Designing a minibinder against competence protein TfoX

A phenylalanine in a loop, set between a methionine and a pair of glycines, is the most distinctive residue of this site on TfoX, a competence protein from Hyphomicrobiales. The site also includes several strands and a hydrophobic stretch of helix.

Target, possibly one domain of the full protein: MDEDFLRDLFAGAGSLSFRKMFGGLGIYADGMIFAVILKDELMLKGDEHCSEYYEAAGMTRWTYNNSKSGKKVLMPYWSAPEQATESAEEMAPFARQAFNAALRARKACANVLSGR

Starting binder, 65 residues in three helices: SESDKEIEKRAKFIEELMDDEDFLEEVMPLLVSAIKKAKDKKLIKKIKKALKKAHKKYQKYLAKQ

Computed backbone of the complex, before any changes:
Amino acid sequence: MDEDFLRDLFAGAGSLSFRKMFGGLGIYADGMIFAVILKDELMLKGDEHCSEYYEAAGMTRWTYNNSKSGKKVLMPYWSAPEQATESAEEMAPFARQAFNAALRARKACANVLSGR
Amino acid sequence: SESDKEIEKRAKFIEELMDDEDFLEEVMPLLVSAIKKAKDKKLIKKIKKALKKAHKKYQKYLAKQ
Repeated sequence: MDEDFLRDLFAGAGSLSFRKMFGGLGIYADGMIFAVILKDELMLKGDEHCSEYYEAAGMTRWTYNNSKSGKKVLMPYWSAPEQATESAEEMAPFARQAFNAALRARKACANVLSGR
Repeated sequence: SESDKEIEKRAKFIEELMDDEDFLEEVMPLLVSAIKKAKDKKLIKKIKKALKKAHKKYQKYLAKQ
């Protein structure tokens, strides 16, 4: 997947920027990461508010596994469904979920850090 | 439901991920999730300390960009 394809696929998210990470690519809108590409698989950010919707669509969550220690952590990214990668129209409801999860994550961190 | 012992182990692993710049942005929401699930006040305080450390490290990383 190239950057022009991603800009078209996520047209509703406005201006995108990209950064290499996780051995792949992080996808940003409004300074917030909302998607990643890992091993040519597009993955969308989520949280507990997204998980029922994502899993009903057949999306699976990324489990990071540290090969040295064998330790695991569930990362907040789910595989995009294949039909969503076919057009901006198909992607739009999933992209909106991902962007809202990114907003919630930023707000939650700010609240705990400020909070008391 | 996850016990405080399990939350503490998970939080310690997440804290180790701070050493990898690829994970810095994601470490913070992962620690916040652990804080929300933990019940023991001393454990919550410990994880909040890790969150503050991650935040400072992330701000330093951003300043280099």

Every structure and binding outcome here is a prediction, with no affinity experiment behind it.

At the start, the binder's first helix lays F13 and L17 against the target's strands around Y64. In the second helix, D22 and F23 meet that loop phenylalanine, target F22, while E26 pairs with target K45. Binder V32, together with K48, L51 and H55 of the third helix, covers the target helix from A108 to L113. Mutations always refer to the binder, and each mutant is made from the best design so far, the current lead.

1. Computed against the starting design, L51F/K52R comes out positive for binding. In the third helix, L51 rests on target V112 and L113, and the larger phenylalanine keeps both while reaching C109. K52 only grazes L113, arginine there holds no lasting contact, and binder K48 eases off V112. Fuller coverage of a nonpolar patch is the likely benefit, although neither mutation is tested alone. This mutant becomes the current lead.

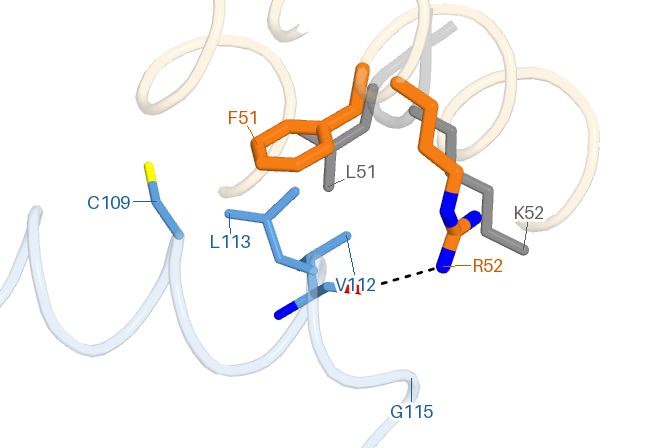
L51F/K52R beside target C109, V112, L113 and G115, with old side chains gray, new ones orange and target residues blue. These views use one predicted model apiece and draw its polar contacts as dashes; the description keeps to bonds found in a majority of the models.

2. Once E26S is introduced, the predicted interaction weakens sharply. The glutamate forms a salt bridge with target K45, hydrogen-bonds to Y77, and lies against M75 and Y77. Serine, short and uncharged, merely brushes M75, P76 and Y77. The binder shifts, and its E25, P29 and L30 lose their contacts with target Y28, C109 and M75, respectively. In this design, E26 appears to anchor the second helix, and it stays.

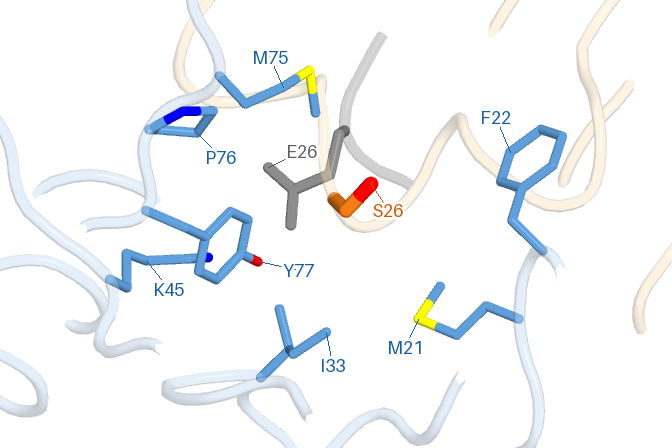
E26S with target K45, M75, P76 and Y77.

3. I'd call I35E/F51V a heavy loser for predicted binding. Both original side chains lie on target V112, and F51 also covers C109 and L113. The mutant cannot be placed reliably on the target, so it has no new contacts to read. A charge beside a nonpolar patch could be responsible, as could the smaller side chain at 51.

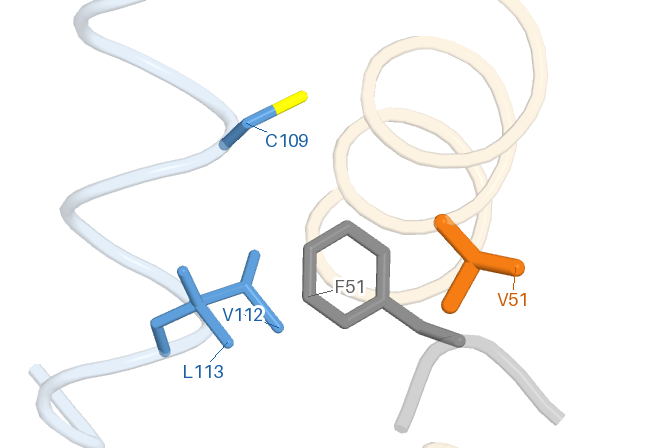
F51V laid onto the earlier design's pose, near target C109, V112 and L113.

4. According to the prediction, K48L makes the binder much worse at holding the target. K48, in the third helix, only skims target V112. Leucine might seem a natural partner for valine, yet no dependable complex emerges. So faint a contact does not explain the loss.

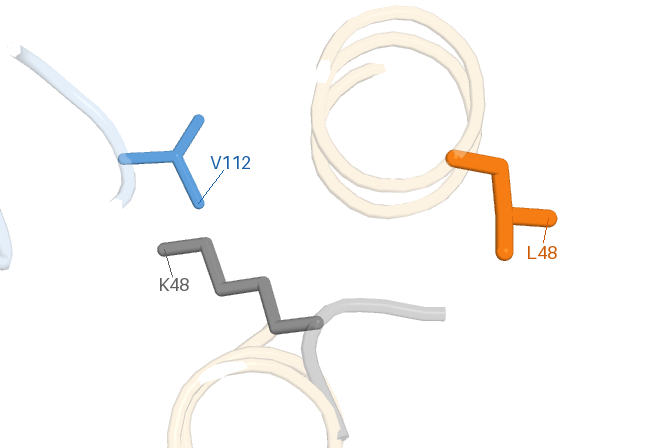
K48L laid onto the earlier design's pose, near target V112.

5. E16W/F51V greatly weakens modelled binding to the target. Tryptophan cannot supply the salt bridge that E16 makes with target K71, and valine has less reach than F51 across C109, V112 and L113. The binder's placement becomes uncertain. Both mutants carrying F51V fare badly, which casts suspicion on it, but each carries a second mutation.

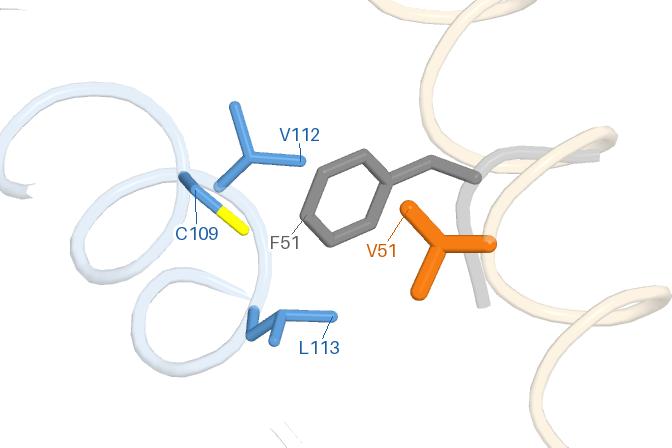
F51V with target C109, V112 and L113.

6. Compared with the current lead, E26D/L62Q is computed to be strongly negative for binding. Aspartate keeps the salt bridge to target K45 and the hydrogen bond to Y77 but, one carbon shorter, no longer lies against M75. Q62 gives up a marginal contact with target R19, while binder L30 gains P76. These modest changes hardly account for so large a drop, though they show that keeping the polar pairings is no guarantee.

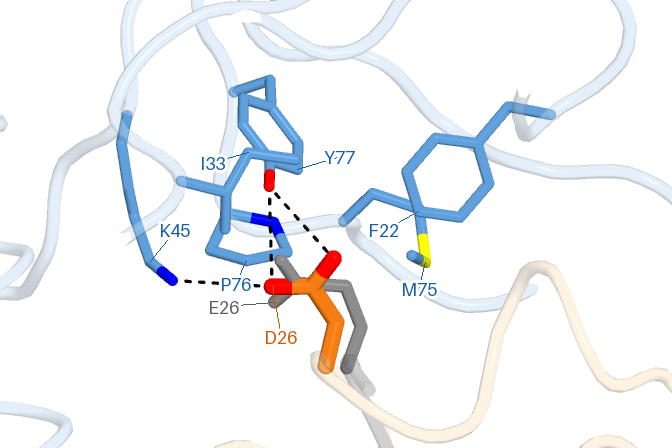
E26D with target K45, M75, P76 and Y77.

7. With I14R/D22S in place, the modelled interaction becomes far weaker. Binder D22 sits against target M21 and F22 and hydrogen-bonds to the backbone of F22, while I14 just reaches V73. The mutant has no trustworthy bound position. Serine may hold the loop poorly, or arginine may disturb the first helix, and this pair cannot separate the two.

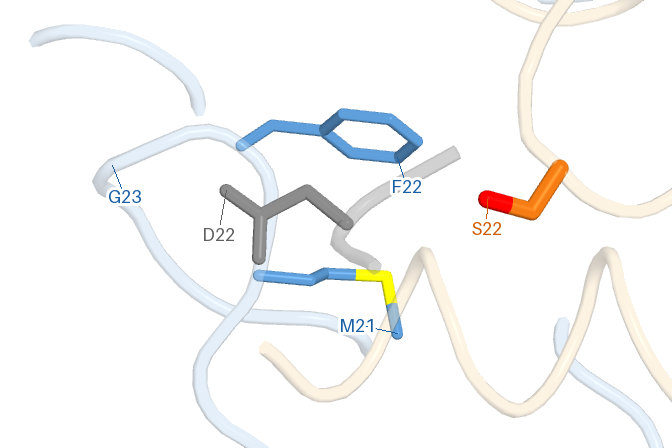
D22S laid onto the earlier design's pose, near target M21, F22 and G23.

8. On the prediction, I'd call F51Y a loser for binding, and by a wide margin. Tyrosine keeps the ring's contacts with target C109, V112 and L113 and even adds a hydrogen bond to the backbone of C109. The contacts alone would suggest a gain. Perhaps taking a hydroxyl out of water and into this nonpolar patch costs more than the bond returns.

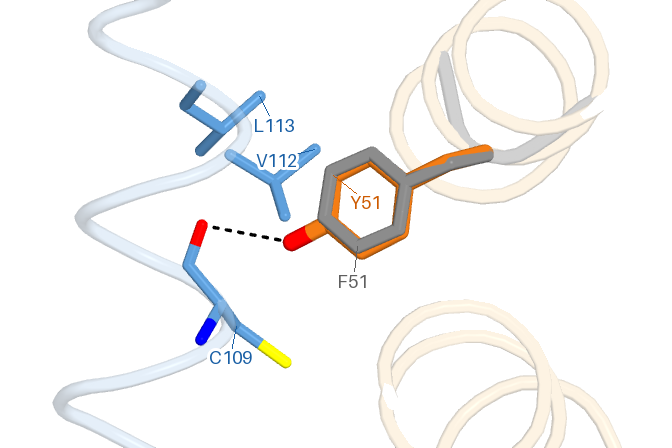
F51Y with target C109, V112 and L113.

9. The prediction has F23M making the binder worse at holding the target. Methionine meets the same target residues as the ring: F22, Y64 and M75. Elsewhere, binder F13 lets go of N66, K72 and V73, while E16 settles against K71 and Y58 gains a hydrogen bond to R19. A rigid ring plausibly fits between the two target aromatics better than a flexible chain does. F23 stays.

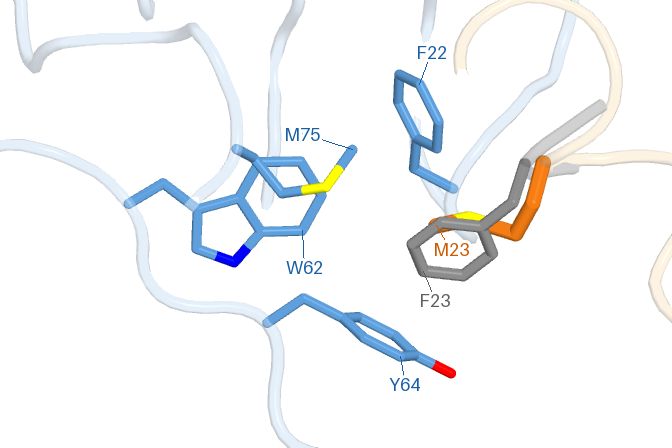
F23M with target F22, W62, Y64 and M75.

10. D22Y/E26R is predicted to weaken binding severely. Tyrosine puts bulk where a small aspartate hydrogen-bonds to the backbone of target F22, and arginine brings a positive charge to the position facing target K45. No credible complex is found. Crowding and charge repulsion are both reasonable suspects.

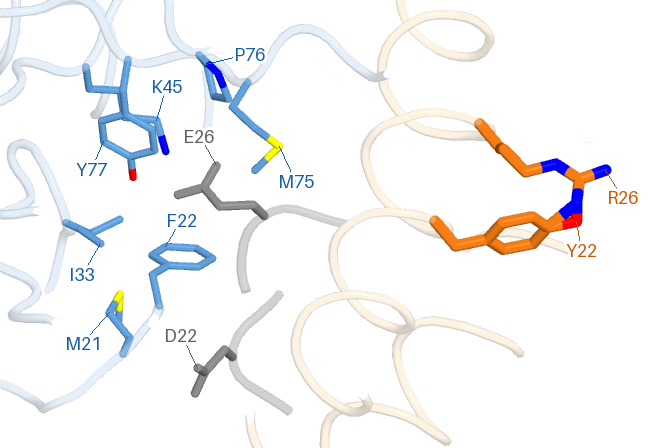
D22Y/E26R laid onto the earlier design's pose, near target M21, F22, K45 and Y77.

11. Set against the current lead, F13N gives a computed outcome that is positive for binding. F13 spreads over target Y64, N66, K71, K72 and V73, whereas asparagine touches only K71. In exchange, binder E16 hydrogen-bonds to S69, L17 reaches V73 and L30 meets P76. Removing the ring may let its neighbours settle better, so a residue with many contacts need not be the best choice. This mutant becomes the current lead.

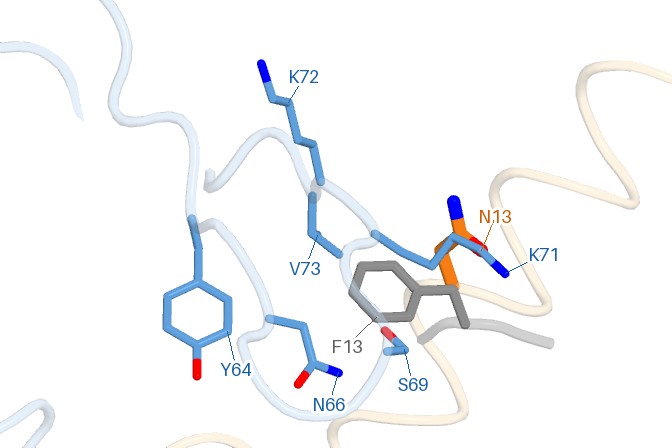
F13N with target Y64, N66, S69, K71, K72 and V73.

12. Once K36V/F51D is introduced, the predicted interaction falls away steeply. K36 only brushes target A108, but F51 covers C109, V112 and L113. The mutant cannot be positioned with any assurance. A carboxylate on that hydrophobic patch is the likelier cause, though K36V may contribute.

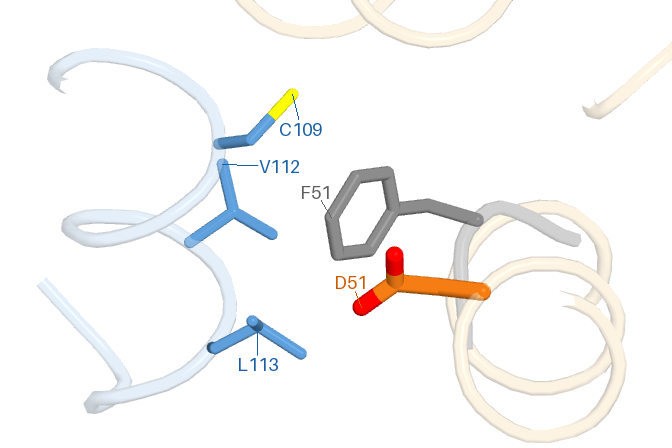
F51D laid onto the earlier design's pose, near target C109, V112 and L113.

13. I'd call E26Q/Y58E a major loser for modelled binding. Glutamine has the length of glutamate but lacks the charge that pairs with target K45, and Y58 has only a glancing contact with R19. No reliable pose results. Leaving K45 without an acidic partner could explain this, but the effect of Y58E is unknown.

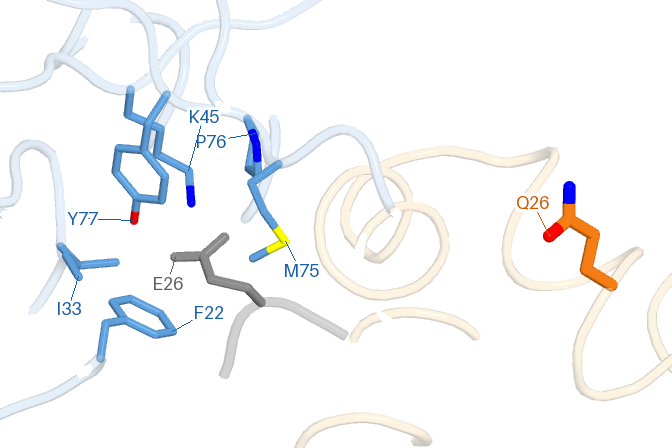
E26Q laid onto the earlier design's pose, near target K45, M75 and Y77.

14. According to the prediction, K36R/Y58W leaves the binder about as good at holding the target as before. Arginine drops the faint contact of K36 with target A108, and tryptophan skims R19 just as tyrosine does. These edge positions seem to tolerate swaps of similar chemistry. The current lead is unchanged.

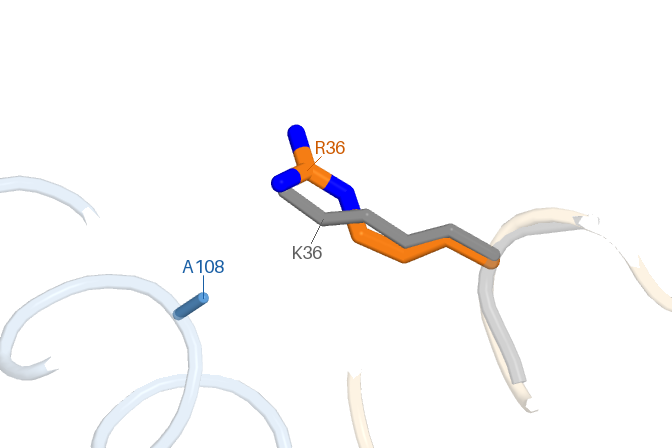
K36R with target A108.

15. E26S, now in the design carrying N13, greatly weakens predicted binding. Serine again replaces the side chain that engages target K45, M75 and Y77, and this time the binder finds no convincing position. The improvement in the first helix evidently cannot make up for it.

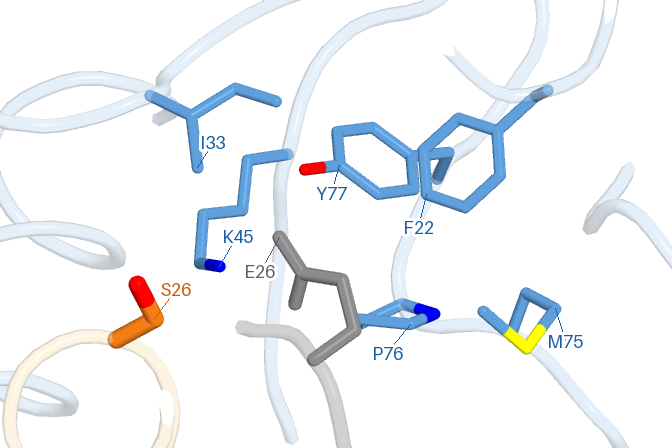
E26S laid onto the earlier design's pose, near target K45, M75, P76 and Y77.

16. Computed against the current lead, K41P is essentially flat for binding. Neither lysine nor proline keeps any contact with the target. Proline often disrupts helices, but position 41 lies near the start of the third helix, where it is probably easier to accommodate. The mutation is not kept.

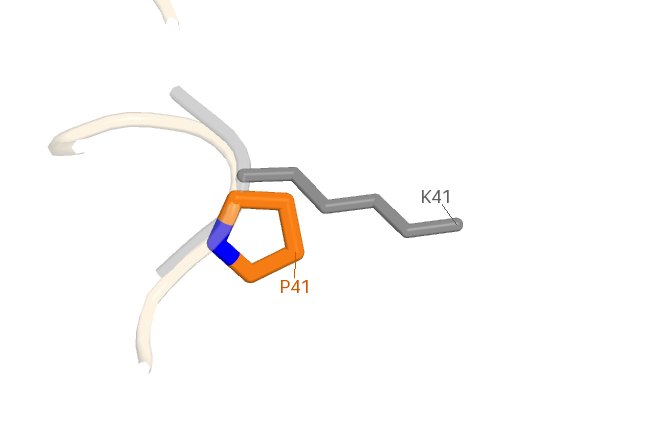
K41P, with no target residue close enough to be drawn.

17. When E26S/P29I is introduced, the modelled interaction strengthens. S26 gives up the glutamate's contacts and rests on target P76. Binder P29 touches A105 and C109, whereas isoleucine lies against K45, P76 and A105, and binder M28 now covers C109. Binder E25 leaves target R19 and Y28, settles on I33 and takes over the salt bridge to K45. Since E26S alone does badly in this same design, P29I is what rescues it, perhaps by adding nonpolar bulk and letting the helix reseat. Whether serine itself helps is untested. Both mutations are kept.

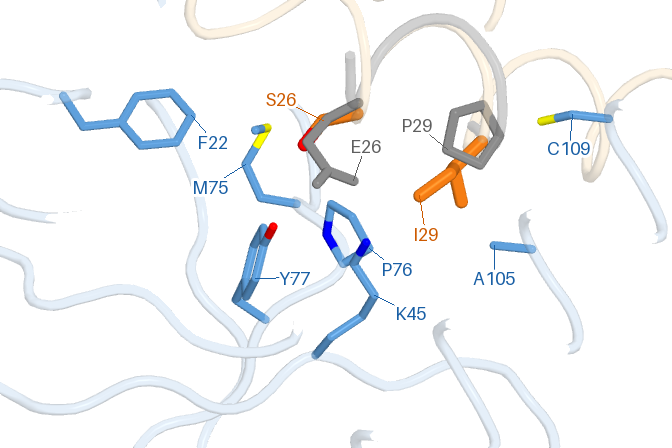
E26S/P29I with target K45, M75, P76, Y77, A105 and C109.

This last mutant is the best design overall. It carries F13N/E26S/P29I/L51F/K52R, has a confidently modelled interface, and is predicted to bind far better than the starting design.

Final binder: SESDKEIEKRAKNIEELMDDEDFLESVMILLVSAIKKAKDKKLIKKIKKAFRKAHKKYQKYLAKQ

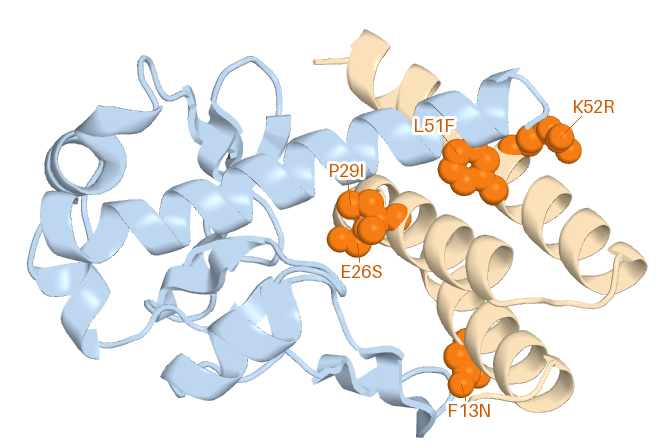
The whole final complex, with the target pale blue, the binder pale orange and side chains that differ from the start shown as orange spheres.

On the target's helix, the predictions favor nonpolar cover of C109, V112 and L113, supplied by phenylalanine at binder position 51 along with M28, V32 and I35. At the target's F22 loop, they favor phenylalanine over methionine at 23, and every lead keeps the backbone hydrogen bond from D22. Near target K71, a small polar asparagine at 13 does better than a ring, with E16 and L17 holding the nearby surface. Target K45 has an acidic partner in every lead: either E26, or E25 once I29 lies against K45, P76 and A105.

The predictions argue against shrinking E26 to serine without that compensation, against a hydroxyl on the ring at 51, and against leucine at 48. Valine or aspartate at 51, and replacements for D22, also look risky, although they appear only alongside other mutations.